# An antibody Fv against a Rhodobacterales metal-binding protein

The binder covered a surface made largely of loops, where charged side chains lay beside a hydrophobic patch of helix and strand. The target was a metal-binding protein from Rhodobacterales, possibly a single domain of it. All structures and binding outcomes described here came from computation, and none was measured.

Target sequence: MWTDQTHFYAATDCKYLGRPCPAAERMIAKLAEAMTKAKPLTQEDFEITGTTALDGCPRNCPAQFAASHDRIRLYCGVGEEAPREGLDRFADAILSRDGTGFAASKLDTRPCALMEALPKTAAARQAEQMLAL

Starting Fv: VH: QVQLQQWGAGLLKPSETLSLTCAVYGGSFSGYIWSWIRQPPGKGLEWIGEIIQDGTTFYNPSLKSRVTISVDTSKNQFSLKLSSVTAADTAVYYCARMIVDIDIVSYDNWGQGTLVTVSS VL: DVVMTQSPLSLPVTPGEPASISCRSSQSLSSYFLPNLFDWYLQKPGQSPQLLIYLISNRASGVPDRFSGSGSGTDFTLKISRVEAEDVGVYYCMQRGRYSDTFGQGTKVEIK

Folding the sequences together gives this model.
């Protein structure tokens, strides 16, 4: 887990690299920047979705993404055909901080990695600034 | 088919910088992980670090402060620098390719090895 | 930090007999996304290491079927059903983790 000024980030390892994927880290950071820039110009329910190639990944993995003002997710190693609903349930279980589980064997196409970015709240950002003094 | 050829100075004094180069022949440079691994005389293998074509690196935490791995994609080469060497850095140094595919993530090709001796 | 411990460190064998090498990791690395990236390498005398077994149990191209790998969690085993003279050398287990690749100390297999 890591942070910047706008988001908290969580990532799994990539099952192919055995490490977090640097290309995926760059991609979710770009999505977070894009959503930050879009926030004053868009509605609360604004969302972008799509599929991209992970530039610099040794396997040139595809990745499916969904980004809203509440949450950004990146599903590595899966393309357009992977159903979002199943991917979201899997990500909820794996990235959940409450410890709920979900068997990966229930997916038709399994991601090789997951990443999530959650926007920092104004209260959390303010508390962070007070501690830095 | 793919071949890794390595070279560099084999005799160093304490505090010098070890510098080795590995060239890749007969295969693509892109799509793989490129690594340095060493073996002190009579001892086992120790992973030093790795680099991919975009310059991203991972280093052994115990060596990280002294290690630089770099890539020259125009020459299909990657290199190792290890600063401030001591006698403990005496070893055979190997470059290696890690194949990254759906069913395999492993070192499938290794260079011939270069003995580097650091005088005591 | 993962530590890989091999047993035995020296294994004299008679040709035609079976051999078994054990490798234990200090912690389990398996997860939903991270299959246990566990390999065996063979370094024959005077040569560079070569891949023998990957993902615990898969033989690399050109590796005879007398070699087999097994294991789960923290305990892994390489077996040679009938040792041949060309099998001498040092066998290393290796695990790819989040922070580094880690090798075992090696097991020297030699003809008795």
């Amino acid at each position: 887990m890591w942070t910047d000024q706008t988001h908290f980030y969580a990532a799994t390892d990539c099952k192919y690299l055995g490490r977090p994927c640097p290309a995926a880290e760059r991609m979710i950071a770009k999505l977070a920047e894009a959503m930050t820039k879009a926030k004053p110009l868009t509605q609360e329910d604004f969302e972008i979705t799509g599929t991209t190639a992970l530039d610099g990944c040794p396997r040139n993995c595809p990745a499916q993404f969904a980004a809203s003002h509440d949450r950004i997710r990146l599903y590595c190693g899966v393309g357009e055909e992977a159903p979002r609903e199943g991917l979201d349930r899997f990500a909820d279980a794996i990235l959940s901080r409450d410890g709920t589980g979900f068997a990966a064997s229930k997916l038709d196409t399994r991601p090789c990695a997951l990443m999530e970015a959650l926007p920092k709240t104004a209260a959390a950002r303010q508390a962070e600034q007070m501690l830095a003094l | 088919q793919v071949q890794l050829q390595q070279w560099g100075a084999g005799l160093l004094k304490p505090s010098e910088t070890l510098s080795l180069t590995c060239a890749v022949y007969g295969g693509s440079f892109s799509g793989y992980i490129w690594s340095w691994i060493r073996q002190p005389p009579g001892k086992g293998l120790e992973w030093i670090g790795e680099i991919i074509q975009d310059g991203t690196t991972f280093y052994n935490p115990s060596l990280k402060s002294r290690v630089t791995i770099s890539v020259d994609t125009s020459k299909n080469q990657f290199s190792l620098k290890l600063s401030s060497v001591t006698a403990a850095d005496t070893a055979v140094y190997y470059c290696a390719r890690m194949i990254v595919d759906i069913d395999i993530v492993s070192y499938d090709n290794w260079g011939q090895g270069t003995l580097v001796t650091v005088s005591s | 930090d993962v530590v890989m411990t091999q047993s035995p460190l020296s294994l004299p064998v008679t040709p035609g007999e079976p051999a078994s090498i054990s490798c234990r990791s200090s912690q389990s690395l398996s997860s939903y996304f991270l299959p246990n990236l566990f390999d065996w390498y063979l370094q024959k005398p005077g040569q560079s290491p070569q891949l023998l077994i990957y993902l615990i149990s898969n033989r690399a191209s050109g590796v005879p079927d007398r070699f087999s790998g097994s294991g789960s969690g923290t305990d892994f085993t390489l077996k040679i059903s009938r040792v041949e003279a060309e099998d001498v050398g040092v066998y290393y287990c290796m695990q790819r983790g989040r922070y580094s690749d880690t090798f075992g100390q090696g097991t020297k297999v030699e003809i008795k």

Numbering ran sequentially along each chain, without a standard antibody scheme. Binder residues carry the prefix VH or VL; the rest belong to the target.

In the starting model, VH faced R19, P22 and R26 through CDR-H2, and Y16 and R59 through CDR-H3. CDR-L1 set VL F33 into the patch around F90 and L114, while CDR-L3 ran along the loop from D13 to P20. Each variant was compared with the template, the best design up to that point.

## VH V to I at position 100 and VL R to E at position 98

VH V100 in CDR-H3 rested against R59, while VL R98 in CDR-L3 lay against P20 and formed a salt bridge with D13. Replacing both left predicted affinity about the same, and the template was kept. VH I100 reached Y16, L17 and P58 as well as R59, but VL E98 only grazed D13, and VL G97 lost its backbone hydrogen bond to R19. Gains and losses may have cancelled, though neither substitution was tested alone.

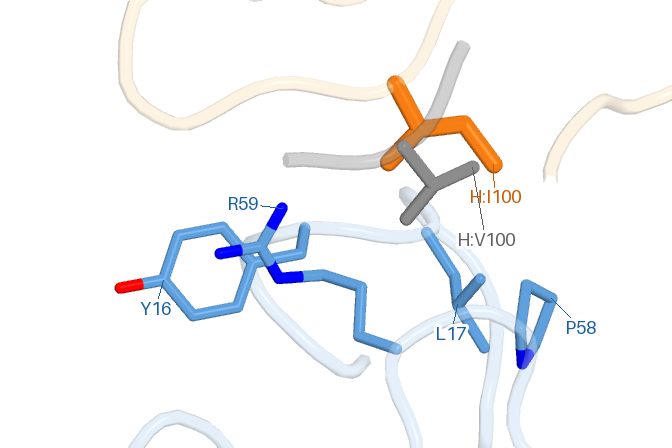
VH V to I at position 100 (old side chain gray, new orange), with target Y16, L17, P58 and R59 in blue. Each close-up shows one of several predicted models, with close polar atoms joined by dashes; some don't hold up in repeat predictions, and the text doesn't count them.

## VH D to H at position 54

VH D54 in CDR-H2 formed a salt bridge with R26. The histidine variant was expected to be a weaker binder. It could not be placed reliably on the target, but a mostly neutral imidazole was probably a poor substitute for a carboxylate facing arginine.

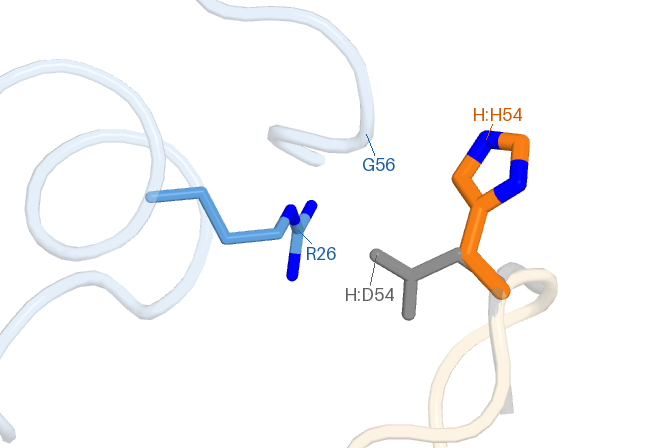
VH D to H at position 54, overlaid on the template's pose, with R26 and G56.

## VL R to L at position 98

This time VL R98, the partner of D13 and P20, was changed alone. Leucine was computed to be unfavorable, and the binding geometry became uncertain. Since glutamate had been tolerated in the double variant, a hydrophobic group beside D13 may have mattered as much as the missing salt bridge.

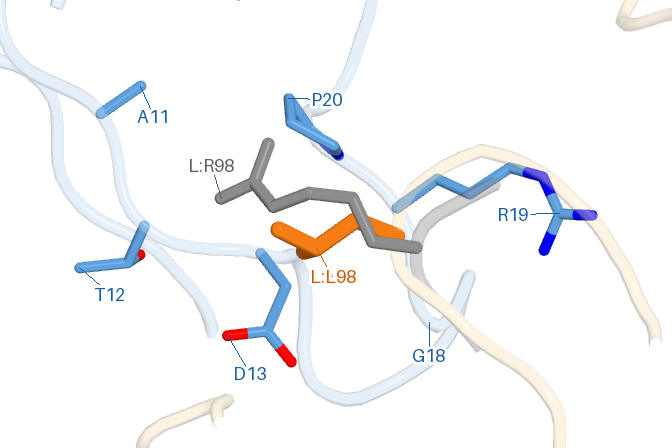
VL R to L at position 98, with target residues including D13 and P20.

## VL Y to G at position 32

VL Y32 in CDR-L1 leaned on I94. Removing its side chain made little difference to predicted affinity, and the template stayed. The glycine only brushed R110, while neighboring VL F33 gained a backbone hydrogen bond to that residue, perhaps making up for the lost packing.

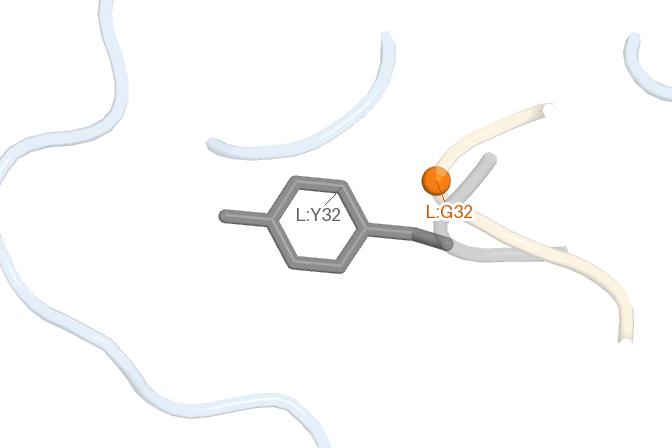
VL Y to G at position 32, with the template overlaid on the new pose and no target residue near enough to draw.

## VL D to L at position 101

VL D101 in CDR-L3 paired with R19, as did VH E50. Leucine was predicted to destabilize the complex severely, and no dependable arrangement emerged. The likely cause was a nonpolar group where the enclosed arginine needed a countercharge.

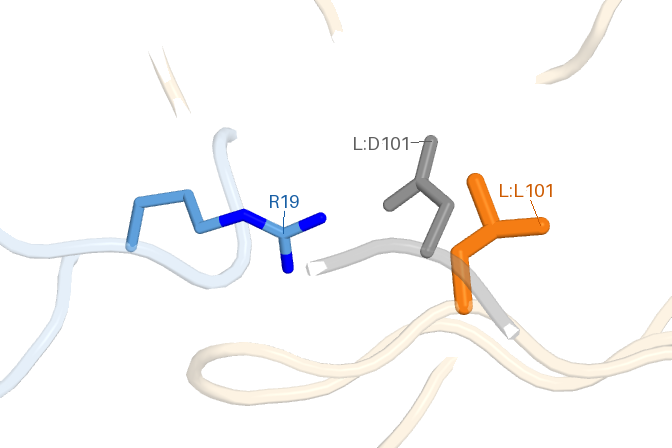
VL D to L at position 101, with R19.

## VL R to W at position 98

Tryptophan next replaced the arginine that lay against D13 and P20. By the model, this variant was far less likely to bind, and its position on the target was unresolved. Both hydrophobic replacements had now fared poorly, the bulkier one more so, suggesting a site suited to flexible, polar side chains.

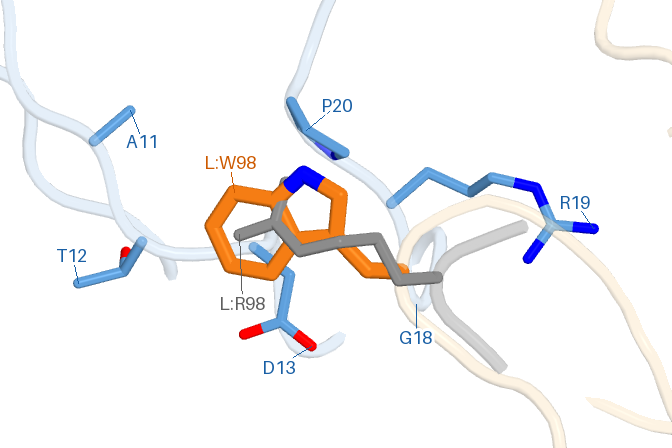
VL R to W at position 98, with target residues including D13 and P20.

## VL R to S at position 96

VL R96 in CDR-L3 touched L17 and hydrogen-bonded to its backbone, while sitting near the like charge of R19. With serine, predicted affinity decreased sharply. The model gave no trustworthy complex, but serine was presumably too short to reach L17, a loss that outweighed any relief of repulsion.

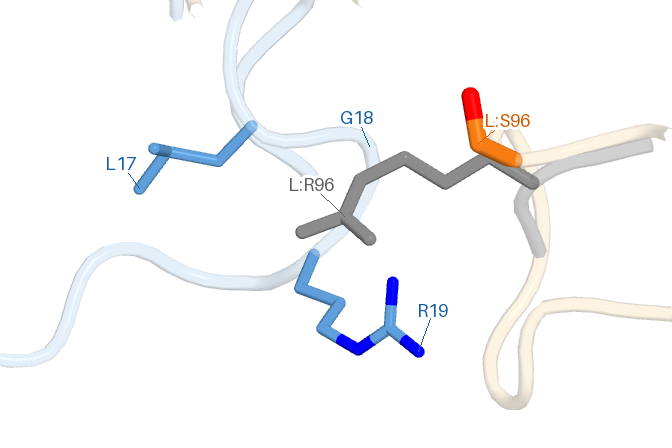
VL R to S at position 96, overlaid on the template's pose, with L17, G18 and R19.

## VL R to Y at position 96

The same arginine, with its hold on L17, was exchanged for tyrosine. This was computed to be strongly unfavorable, again without a well-defined binding mode. Size alone apparently did not suffice: arginine's flexible reach and hydrogen-bond donors seemed to matter together.

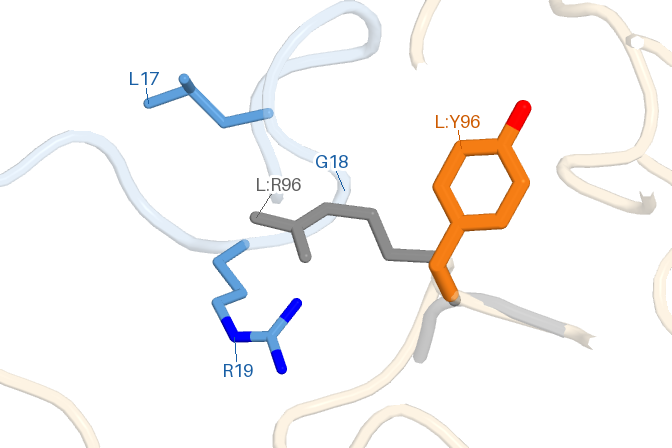
VL R to Y at position 96, overlaid on the template's pose, with L17, G18 and R19.

## VH V to K at position 105

VH V105 in CDR-H3 made contact with Y16. The lysine variant was expected to be a stronger binder and became the template. VH K105 stretched along Y16, L17 and G18 and hydrogen-bonded to the K15 backbone, while VH I102 gained contact with K15. Lysine probably suited this loop because its long aliphatic stem could pack while its amine reached a backbone carbonyl.

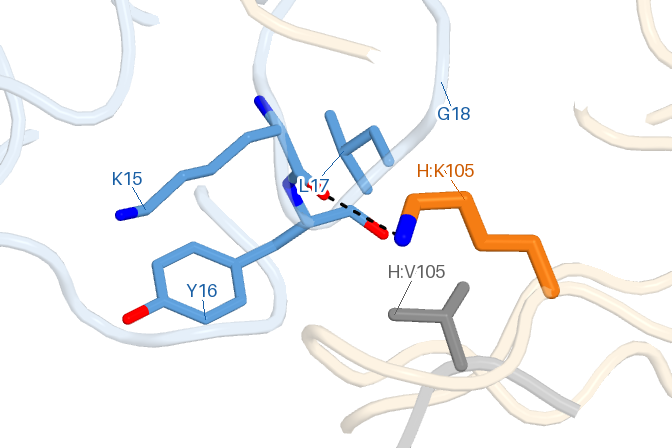
VH V to K at position 105, with K15, Y16, L17 and G18.

## VH E to D at position 50

VH E50 in CDR-H2 was the heavy chain's salt-bridge partner for R19. Shortening it to aspartate decreased predicted affinity. The bridge survived, but the Fv sat differently on the target, suggesting that the shorter side chain reached R19 at a cost to the fit elsewhere.

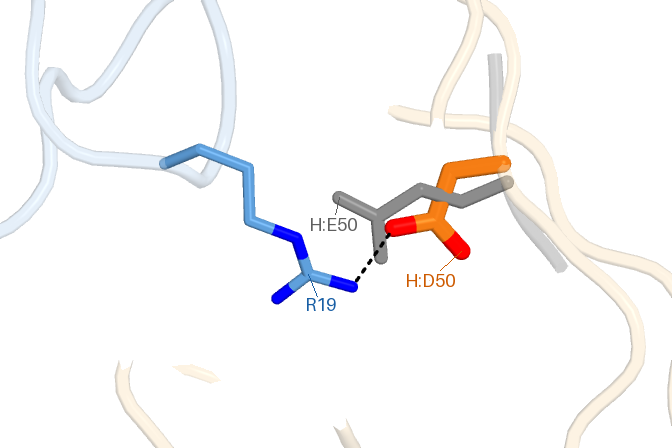
VH E to D at position 50, with the template overlaid on the new pose and R19 drawn.

## VL L to I at position 34

In the template, VL L34 in CDR-L1 nestled against D13, K15 and G18. Isoleucine was predicted to destabilize the complex. It retained only the contact with D13, probably because branching nearer the backbone left it poorly shaped to fill the same space.

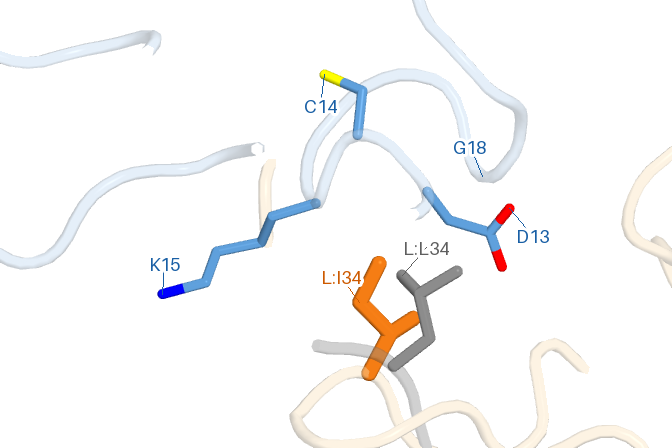
VL L to I at position 34, with D13, C14, K15 and G18.

## VH I to E at position 102 and VL L to H at position 29

VH I102 in CDR-H3 touched K15 and Y16, whereas VL L29 in CDR-L1 had no persistent contact with the target. Together the substitutions were computed to be favorable, and both entered the template. VH E102 stayed against Y16 and formed a salt bridge with K15; VL H29 made no lasting contact either. The new charge pair was a plausible explanation, but the two effects were never separated.

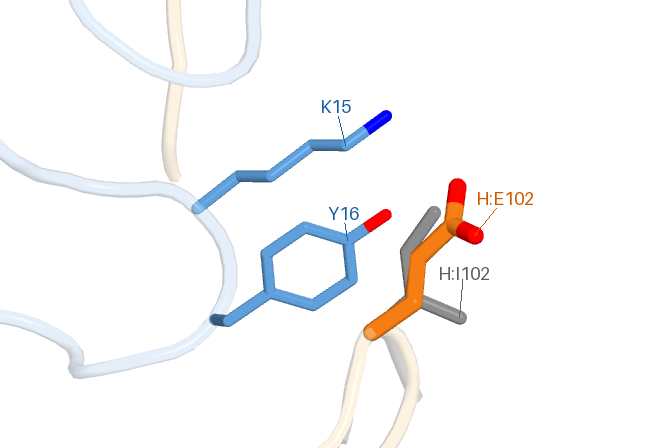
VH I to E at position 102, with K15 and Y16.

## VH T to S at position 56

VH T56 in CDR-H2 rested on P22 and, in this template, hydrogen-bonded to R26. Predicted affinity increased with serine, which was carried forward. VH S56 kept both interactions, so the contacts did not explain the gain.

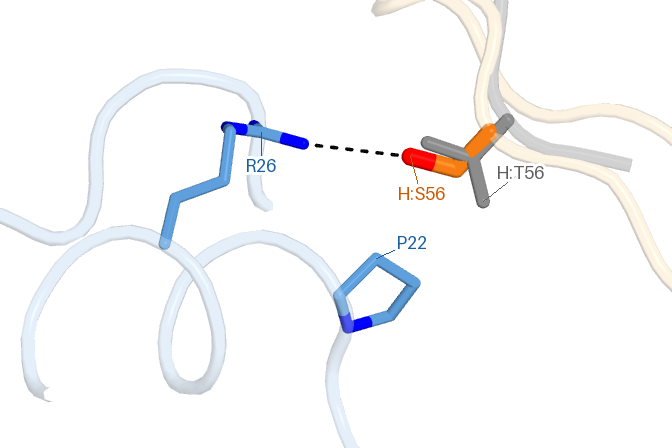
VH T to S at position 56, with P22 and R26.

## VL S to N at position 31

VL S31 in CDR-L1 lay just within reach of D13. Asparagine was computed to be roughly neutral and was not adopted. It did hydrogen-bond to D13, but such a bond may gain little over the bonds to water that it replaces.

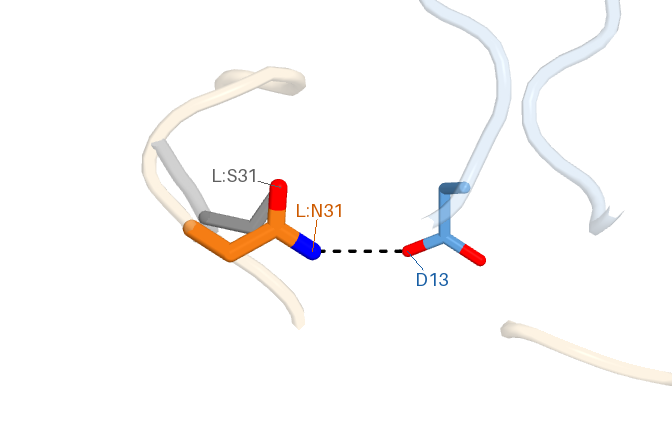
VL S to N at position 31, with D13.

## VL G to S at position 97

VL G97 in CDR-L3 made a backbone hydrogen bond to R19. By the model, the serine variant was about as likely to bind, so glycine remained. The bond persisted, consistent with a main-chain interaction that left room for a small side chain.

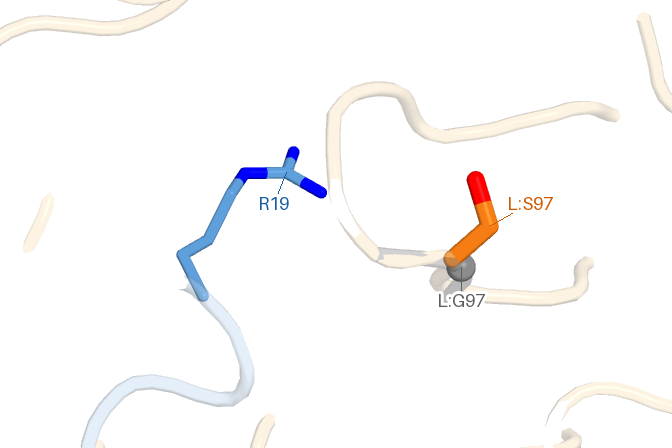
VL G to S at position 97, with R19.

## The resulting design

The best design carried VH T to S at position 56, VH I to E at position 102, VH V to K at position 105 and VL L to H at position 29. It was expected to be a much stronger binder than the starting Fv, and its interface was modelled with confidence.

Final Fv: VH: QVQLQQWGAGLLKPSETLSLTCAVYGGSFSGYIWSWIRQPPGKGLEWIGEIIQDGSTFYNPSLKSRVTISVDTSKNQFSLKLSSVTAADTAVYYCARMIVDEDIKSYDNWGQGTLVTVSS VL: DVVMTQSPLSLPVTPGEPASISCRSSQSHSSYFLPNLFDWYLQKPGQSPQLLIYLISNRASGVPDRFSGSGSGTDFTLKISRVEAEDVGVYYCMQRGRYSDTFGQGTKVEIK

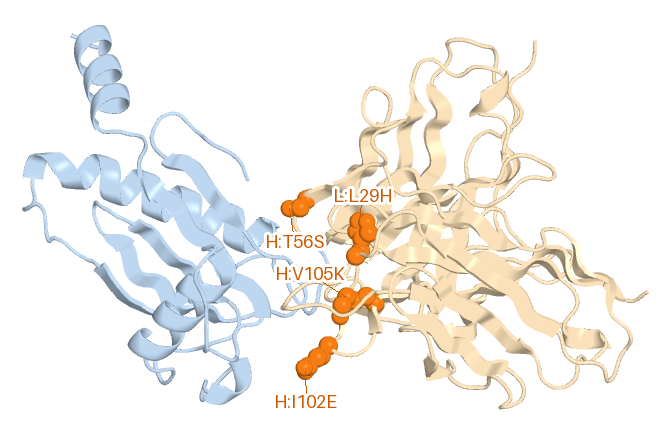
The final complex, with the target pale blue, the binder pale orange and the substituted side chains as orange spheres.

## What the target wanted from a binder

The predictions favored acidic partners for the target's basic residues: VH E50, at its full length, and VL D101 for R19, and VH D54 for R26. VH E102 met K15, though it was only tested alongside another substitution. Along the backbone from K15 to G18, they favored long, flexible hydrogen-bond donors, VH K105 and VL R96. Leucine was preferred at VL position 34, serine at VH position 56, and a polar side chain, by default arginine, at VL position 98.

VL F33 filled the hydrophobic patch and VH D101 paired with R59, but neither was varied. VL positions 31, 32 and 97 tolerated the changes tried without a predicted gain. The computed outcomes argued against removing the acids facing R19 and R26, replacing VL R96, or putting hydrophobic bulk at VL position 98.